Side-chain swaps in a nanobody against the toxin RelE

The starting design is a 126-residue nanobody that lies across a strand and the neighboring helices of its target, RelE. Every structure and binding outcome here is a computational estimate, and none has been measured.

RelE sequence: MSDAPTDSPAPYRVEVASPARRDLQRLPSRIVHAVIEFISGPLAGNPHRLSKPLRNDLAGLHSARRGDYRVLLRIDDPNHTIVVVRIDHRAHAYRT

Starting nanobody: QVQLQESGGGLVQAGGSLRLSCAASERNDSINIMGWFRQGPGKEREFAAAIVWLTGKTYYADSVKGRFTISRDNDKNTVYLQMNSLKPDDTAVYYCAASRSLLIPFIRPAEIYDYWGQGTQVTVSS

In silico complex, binder last:
């Protein structure tokens, strides 16, 4: 018997794509822990509220801010999953 | 196609120790959490321990805190469960599990885990 908390909307599953995993490996440990807490907690709980859709070359992605770092993600509502694709400084989030 | 293989189970006397290992059959950049569950005779499968791969942070069921230690070897895609001060109540089939999700608040429920090993028997005699 195992249930998600019943007092709130079910959080999204959180997946981390290879580019974002590599981004995390390049960040200081304190920042990695903070980003993971953000993406696995608040962001997973309400990704549409805590992120904004991007346009142009980044259409289909969303951006959520965590201090000086931004999280780029895809929100897959049919599968109730967010996929974090990049984690970078806000000015660098549009680089490949 | 992650396949998990447990090893290290066996028969041990109360107060003794065992170390379980779980090797992933292939590197998989999508695995974010690995852990151990156990199922005793006539009981439901229950959470024992888990580790977040990217940070090394560990989580334990209250029943095993202080006696069990989960650890990882990044180079071998392997997690270990060191079990000390074993009690007859620890007798169970121990399952390795892995999740593609990094949804840490749900690290204890079995539903978040996508891959499961076949299990290894641990028997603790009085």
């Amino acid at each position: 018997m195992s249930d998600a908390p019943t007092d709130s909307p079910a959080p999204y599953r959180v997946e981390v794509a290879s580019p974002a995993r590599r981004d995390l490996q390049r960040l200081p440990s304190r920042i990695v822990h903070a980003v993971i807490e953000f993406i696995s907690g608040p962001l997973a709980g309400n990704p549409h509220r805590l992120s904004k859709p991007l346009r142009n070359d980044l259409a289909g992605l969303h951006s959520a801010r965590r201090g000086d770092y931004r999280v780029l993600l895809r929100i897959d509502d049919p599968n109730h999953t967010i996929v974090v694709v990049r984690i970078d400084h806000r000015a660098h989030a549009y680089r490949t | 196609q992650v396949q998990l293989q447990e090893s290290g189970g066996g028969l041990v006397q109360a107060g003794g120790s065992l170390r379980l290992s779980c090797a992933a059959s292939e590197r998989n950049d999508s695995i974010n959490i690995m852990g151990w569950f156990r199922q005793g005779p006539g009981k439901e499968r229950e959470f024992a321990a888990a580790i977040v791969w990217l940070t090394g942070k560990t989580y334990y069921a209250d029943s095993v805190k202080g006696r069990f230690t989960i650890s990882r070897d990044n180079d071998k895609n392997t997690v270990y469960l060191q079990m000390n001060s074993l009690k007859p109540d620890d007798t169970a089939v121990y399952y390795c599990a892995a999740s593609r999700s990094l949804l840490i608040p749900f690290i204890r429920p079995a539903e978040i885990y996508d891959y499961w090993g076949q299990g290894t028997q641990v028997t603790v005699s009085s």

Residues are numbered sequentially along each chain, without an antibody numbering scheme. The nanobody's CDR3 loop runs beside RelE's strand from R13 to V16 and reaches P11 in the adjoining loop and I36, I39 and S40 on a helix. CDR2 meets RelE's helical residues R21, H33 and I36, while D29 and N32 of CDR1 hydrogen-bond to R21. Each variant carries swaps in the nanobody and is compared with the parent, the best design up to that point.

1. F106L + D114E. In CDR3, F106 rests against RelE's P11 and D114 forms a salt bridge with its R13. The pair is predicted to destabilize the complex severely, leaving no reliable model of the interface. Leucine lacks a flat ring to lay against proline, and glutamate holds its charge one carbon farther out; either could be responsible.

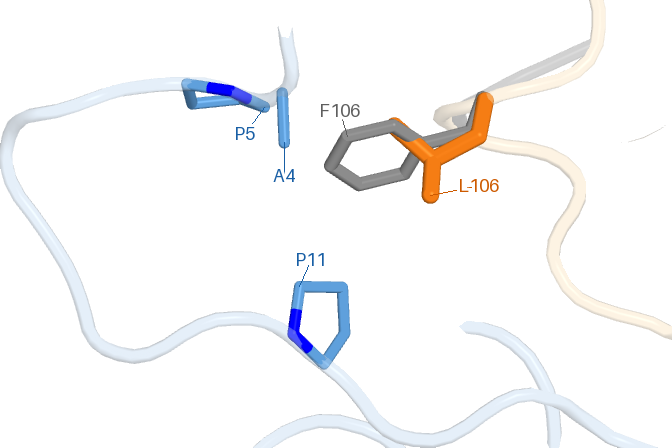
F106L overlaid on the parent's pose near RelE's A4, P5 and P11, with the old side chain gray, the new one orange and target residues blue. The close-ups each come from a single predicted structure, whose polar contacts are dashed; the discussion ignores those that don't recur across predictions.

2. L103E + P105T. These CDR3 residues touch RelE's P11 and S40, respectively. The variant underperforms badly in silico, and its placement is uncertain. A charged glutamate is probably a poor neighbor for the nonpolar P11 ring, and removing the binder's proline may also loosen the loop.

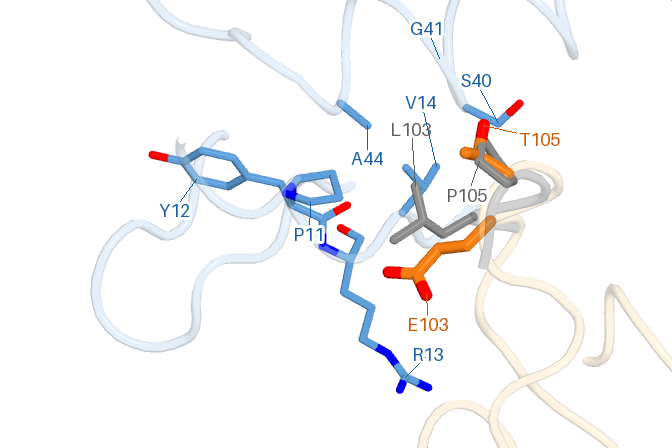
L103E + P105T beside RelE's P11 to V14, S40 and A44.

3. R100V + S101D. In CDR3, R100 pairs with RelE's E15 while lying near the like-charged R13. S101 leans on R13 and hydrogen-bonds to the backbone of RelE's V14. The swaps are predicted to destabilize the complex greatly, and no dependable pose emerges. Trading a positive charge for a negative one near E15 may cost more than any attraction to R13 returns.

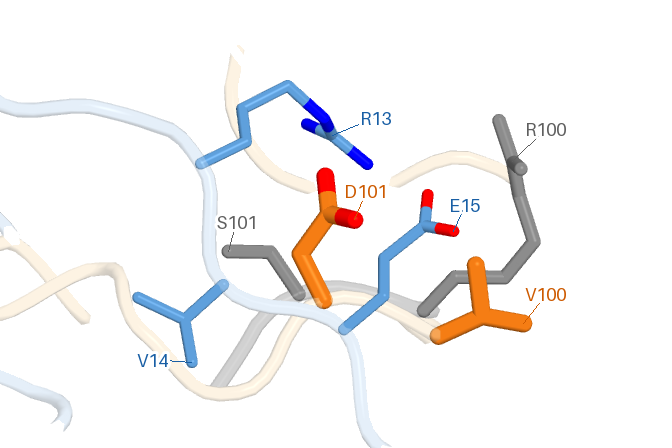
R100V + S101D overlaid on the parent's pose at RelE's R13, V14 and E15.

4. T55S + D114S. T55 of CDR2 contacts RelE's H33, and D114 supplies the salt bridge to R13. In silico, this variant underperforms by a wide margin, with no trustworthy pose. Serine removes a methyl group at one site and a charge at the other, and the charge seems the likelier loss to matter.

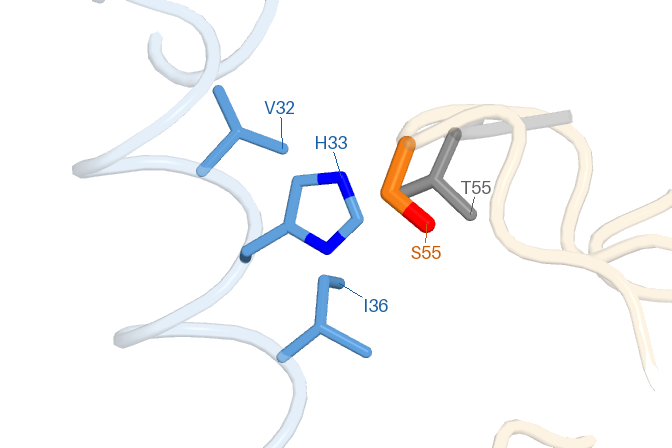
T55S near RelE's V32, H33 and I36.

5. W53L + I112F. W53 in CDR2 has no consistent contact with RelE, and I112 in CDR3 only grazes its R13. The variant outperforms the parent in silico. L53 likewise makes no lasting contact and F112 only brushes R13, so the contacts do not explain the gain. Both swaps are carried forward into the new parent.

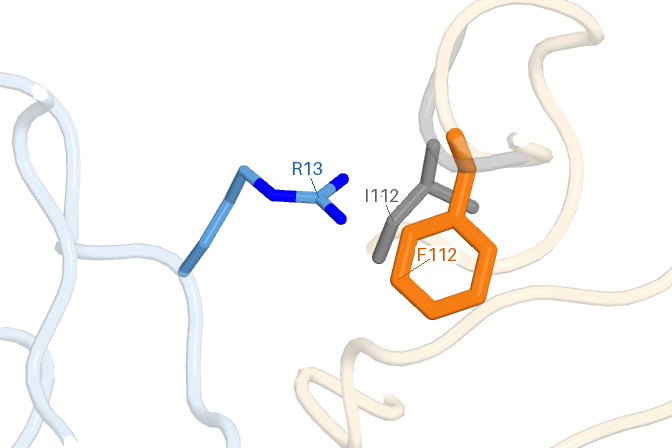
I112F beside RelE's R13.

6. L102V + F112V. L102 in CDR3 makes a backbone-to-backbone hydrogen bond with RelE's V14 and nestles against V14 and I36, while F112 skims R13. A large destabilization of the complex is predicted, and the binder cannot be placed with confidence. Valine may be too short to span the hydrophobic patch between strand and helix, though the loss of the F112 ring could contribute.

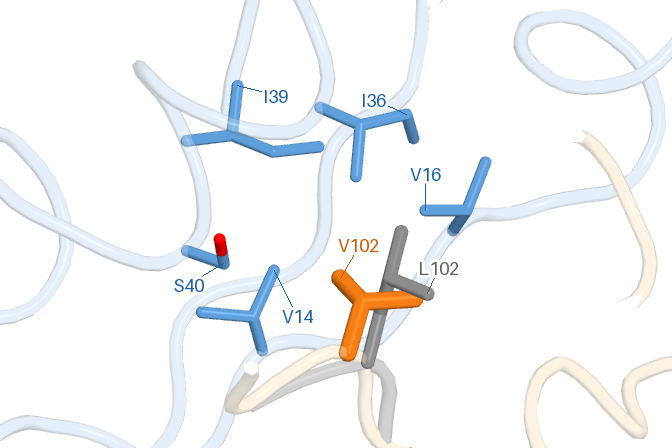
L102V among RelE's V14, V16, I36, I39 and S40.

7. S101W + F106W. S101 bonds to the backbone of RelE's V14, and F106 covers P11. This combination falls far short of the parent in silico and yields no credible pose. Tryptophan at 101 probably crowds the close approach to the strand, and a larger ring at 106 may fit poorly too.

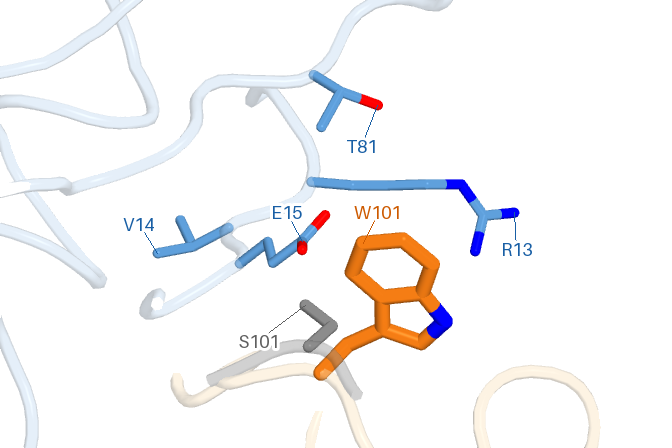
S101W near RelE's R13, V14, E15 and T81.

8. L54W + S101I. L54 of CDR2 lies against RelE's I36, and S101 sits by R13 and V14. The complex is predicted to be strongly destabilized, with its geometry unresolved. Isoleucine cannot make a side-chain hydrogen bond to V14, which offers one explanation; the bulk of tryptophan against the helices offers another.

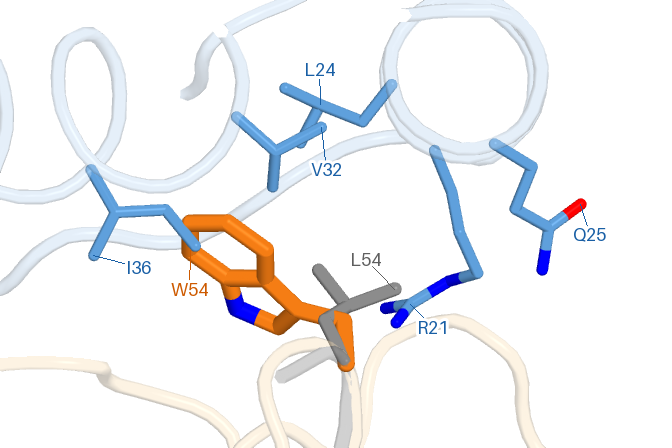
L54W overlaid on the parent's pose near RelE's R21, L24, V32 and I36.

9. S30G + L102P. S30 in CDR1 makes only slight contact with RelE's R21, whereas L102 engages V14 through both backbone and side chain. The variant heavily underperforms in silico, without a reliable pose. Proline has no backbone NH and bends the chain, so it likely disrupts pairing with the strand. Glycine may add unhelpful flexibility to CDR1.

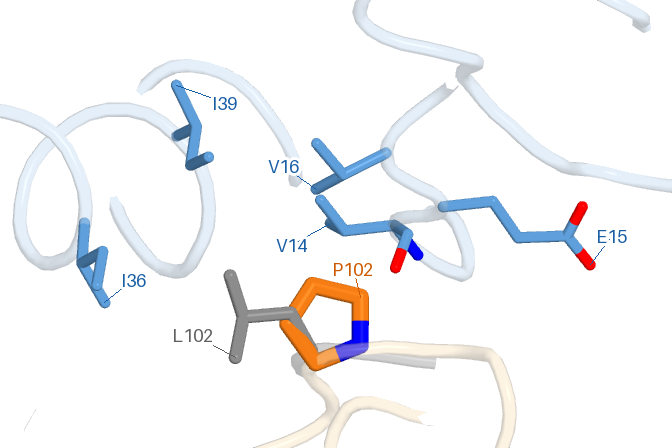
L102P overlaid on the parent's pose near RelE's V14, V16, I36 and I39.

10. L102Q + F112M. L102 again starts against RelE's V14 and I36, with F112 at the fringe of R13. These swaps are predicted to destabilize the complex sharply, and the new contacts cannot be assigned. A polar amide on a hydrophobic patch is a plausible cause, although methionine's share is unknown.

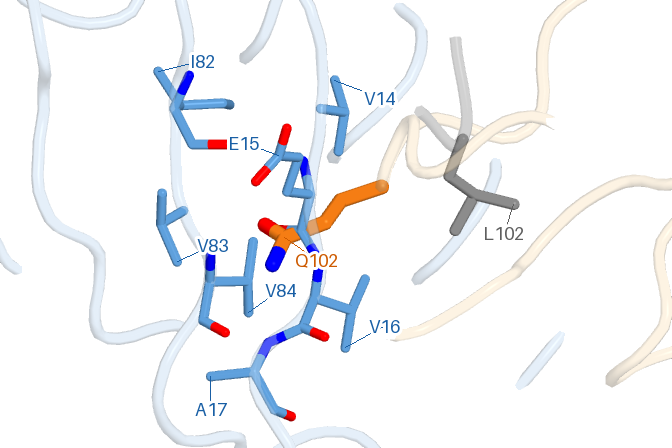
L102Q overlaid on the parent's pose near RelE's V14 to A17 and I82 to V84.

11. L54M + R100E. L54 touches RelE's I36, and R100 lies along E15 and forms a salt bridge with it. The result is a severe underperformance in silico, with no convincing arrangement of the chains. Methionine is a mild change, so suspicion falls on the charge reversal, which would set glutamate against glutamate.

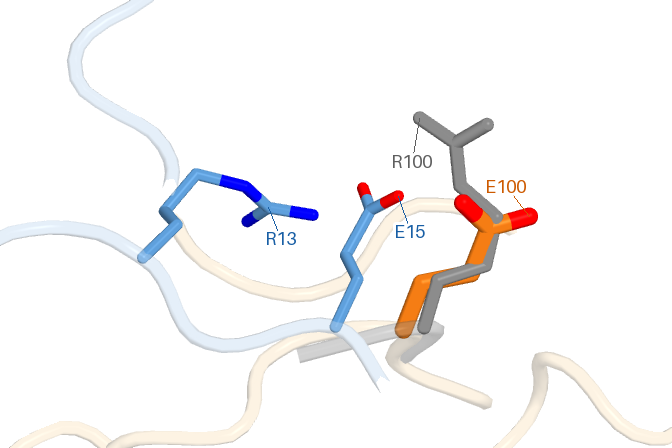
R100E overlaid on the parent's pose beside RelE's R13 and E15.

12. S101W + L102I. These neighbors each hydrogen-bond to the backbone of RelE's V14. Changing them together is predicted to destabilize the complex greatly and leaves the pose in doubt. Tryptophan may again be too large, and isoleucine, though as hydrophobic as leucine, branches closer to the backbone and may fit the patch differently.

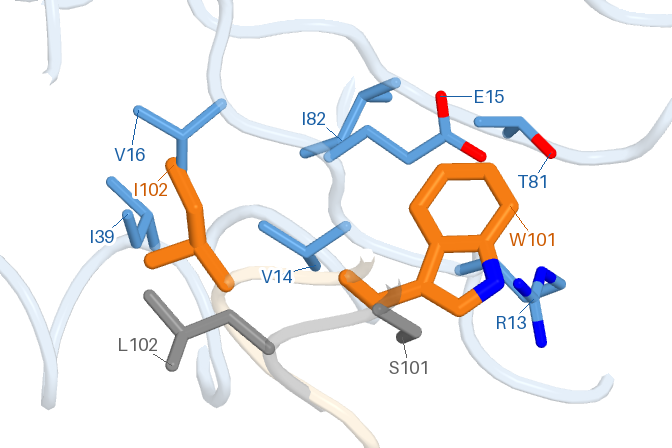
S101W + L102I overlaid on the parent's pose near RelE's R13 to V16 and I39.

13. D29Q + D114N. D29 bonds through its backbone to RelE's R21, and D114 pairs with R13. The variant underperforms markedly in silico and gives no dependable interface. A backbone bond could in principle survive a side-chain swap, so the likelier culprit is asparagine, which keeps aspartate's shape but loses its charge.

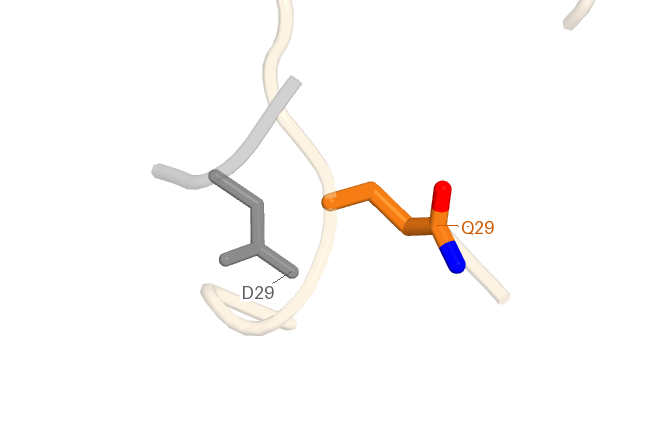
D29Q overlaid on the parent's pose, with no RelE residue close enough to be drawn.

14. D29M + S101T. D29 contacts RelE's R21, and S101 contacts R13 and V14. The prediction is for a greatly destabilized complex of uncertain geometry. Threonine retains a hydroxyl, but its extra methyl may be awkward so near the strand. Alternatively, CDR1 may miss its acidic residue near R21.

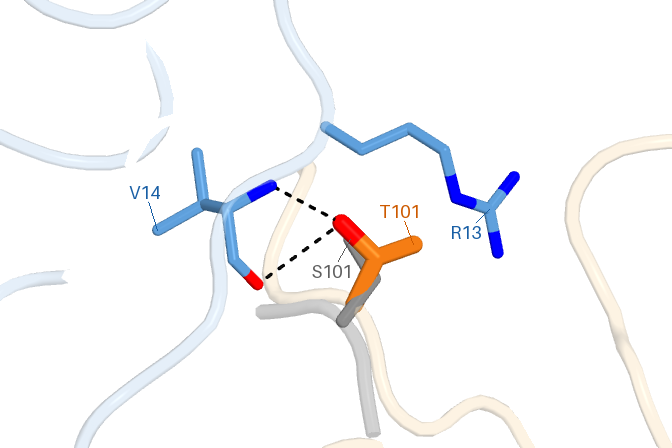
S101T beside RelE's R13 and V14.

15. S101N + F106Y. S101 rests on RelE's R13 and bonds to the V14 backbone, while F106 lies on P11. The pair is predicted to stabilize the complex substantially. N101 keeps both of serine's contacts, and Y106 stays on P11. Asparagine's neutral amide may reach the backbone with better geometry, and tyrosine preserves the six-membered ring, but the credit cannot be divided between them. This variant becomes the parent.

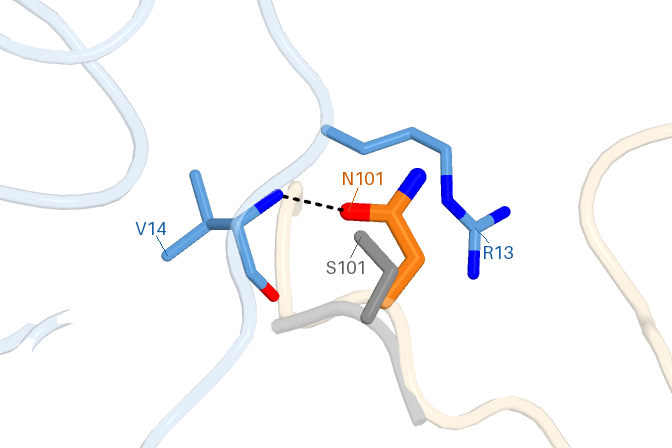
S101N beside RelE's R13 and V14.

16. R100K + P105S. R100 forms its salt bridge with RelE's E15, and P105 now only grazes S40. In silico, the variant performs about as well as the parent, which is retained. K100 touches E15 without the salt bridge or the close approach to R13, and S105 makes no steady contact. Lost attraction and relieved repulsion may cancel, and the proline appears dispensable.

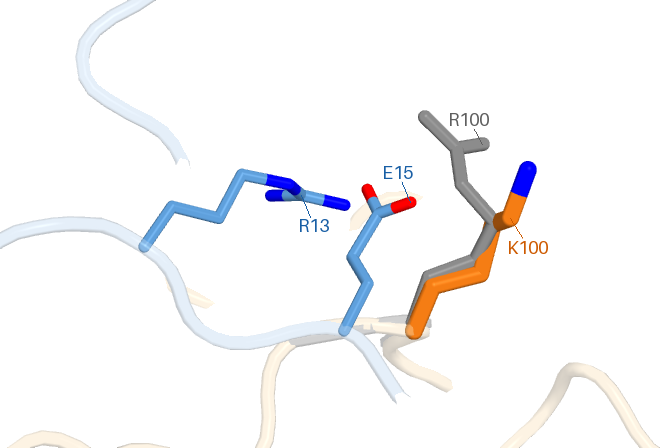
R100K near RelE's R13 and E15.

17. L102Y + D114Q. L102 contacts RelE's V14, I36 and I39, and D114 pairs with R13. This variant substantially underperforms in silico. Y102 keeps the backbone bond and the contacts with V14 and I36, but exchanges I39 for V16, while the binder's L54 picks up RelE's L24. Q114 has no stable contact. The lost salt bridge, the altered packing or both probably outweigh the additions.

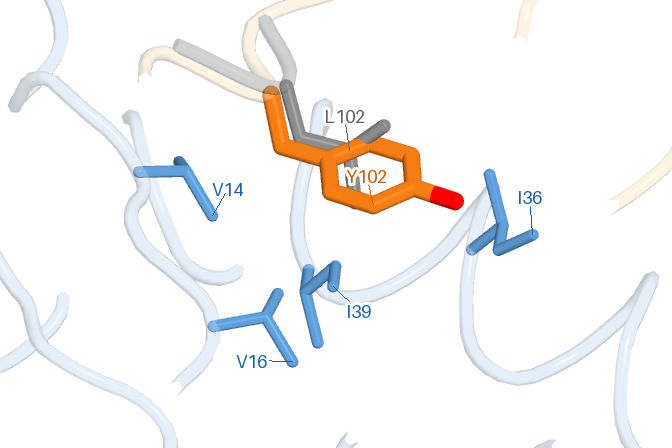
L102Y among RelE's V14, V16, I36 and I39.

18. R100D + F112W. R100 engages RelE's E15, and F112 lightly touches R13. The swaps are predicted to destabilize the complex severely. D100 merely brushes R13, V14 and E15, W112 loses regular contact, and the binder's L103 gives up a contact with RelE's S40. As with glutamate at 100, repulsion from E15 is a reasonable inference, though tryptophan may contribute.

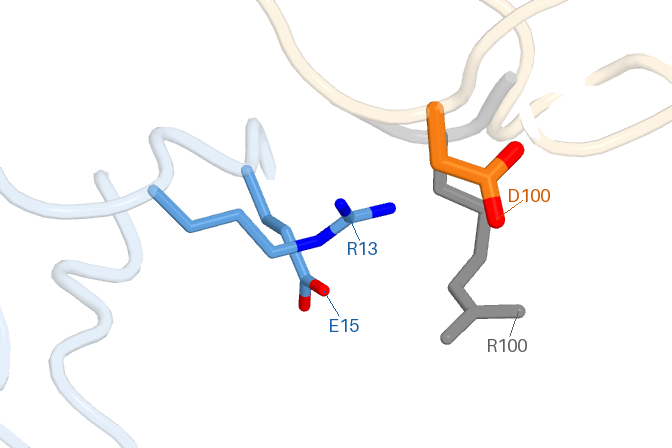
R100D near RelE's R13 and E15.

19. L54F + R100K. L54 lies against RelE's R21 and I36, and R100 pairs with E15. The complex is predicted to be about as stable as before, so the parent stands. F54 keeps leucine's contacts and adds RelE's L24, while K100 only skims R13, V14 and E15. Both swaps seem tolerated, although a gain from one could mask a loss from the other.

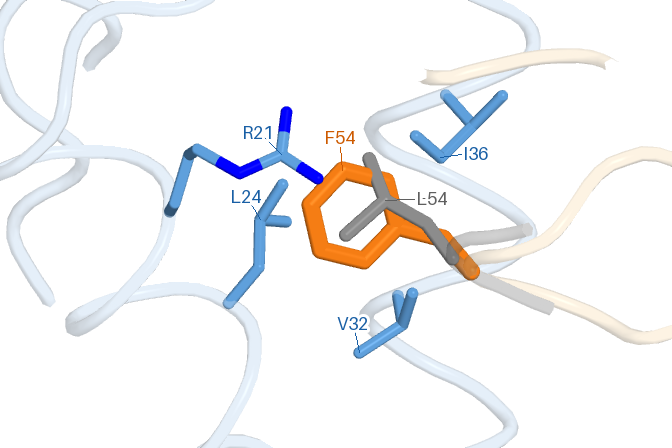
L54F among RelE's R21, L24, V32 and I36.

The best design overall is variant 15, carrying W53L + S101N + F106Y + I112F. It far outperforms the starting design in silico, and its interface is modelled with confidence.

Final nanobody: QVQLQESGGGLVQAGGSLRLSCAASERNDSINIMGWFRQGPGKEREFAAAIVLLTGKTYYADSVKGRFTISRDNDKNTVYLQMNSLKPDDTAVYYCAASRNLLIPYIRPAEFYDYWGQGTQVTVSS

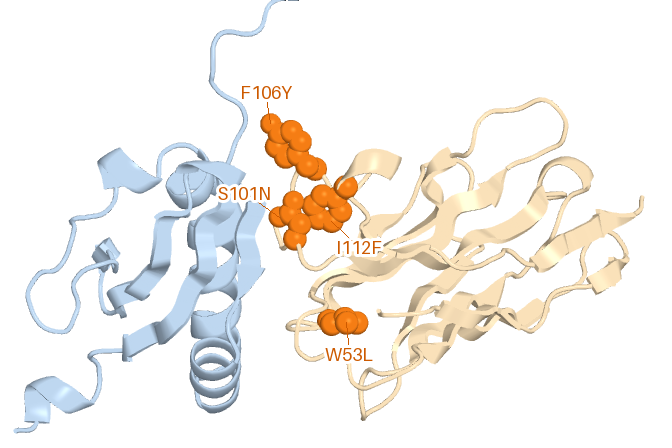
The final complex, with RelE pale blue, the nanobody pale orange and side chains that differ from the start as orange spheres.

The predictions favor a binder whose CDR3 follows RelE's strand closely, although paired swaps make each positional preference an inference. At the center, they favor leucine at 102, bonded to the V14 backbone and seated against V14, I36 and I39, and a compact, neutral, polar side chain at 101, with asparagine in the best design. On either side, they favor aspartate at 114 facing RelE's R13, arginine or lysine at 100 near E15, and leucine at 103 and tyrosine or phenylalanine at 106 over P11. Against the helices, position 54 accepts leucine or phenylalanine, while the binder's D29, N32, T55 and I104 keep their contacts with R21, H33 and S40.

The predictions argue against an acid at 100 or 103, against bulky, acidic or beta-branched residues at 101, and against replacing L102 or D114, even with close chemical relatives.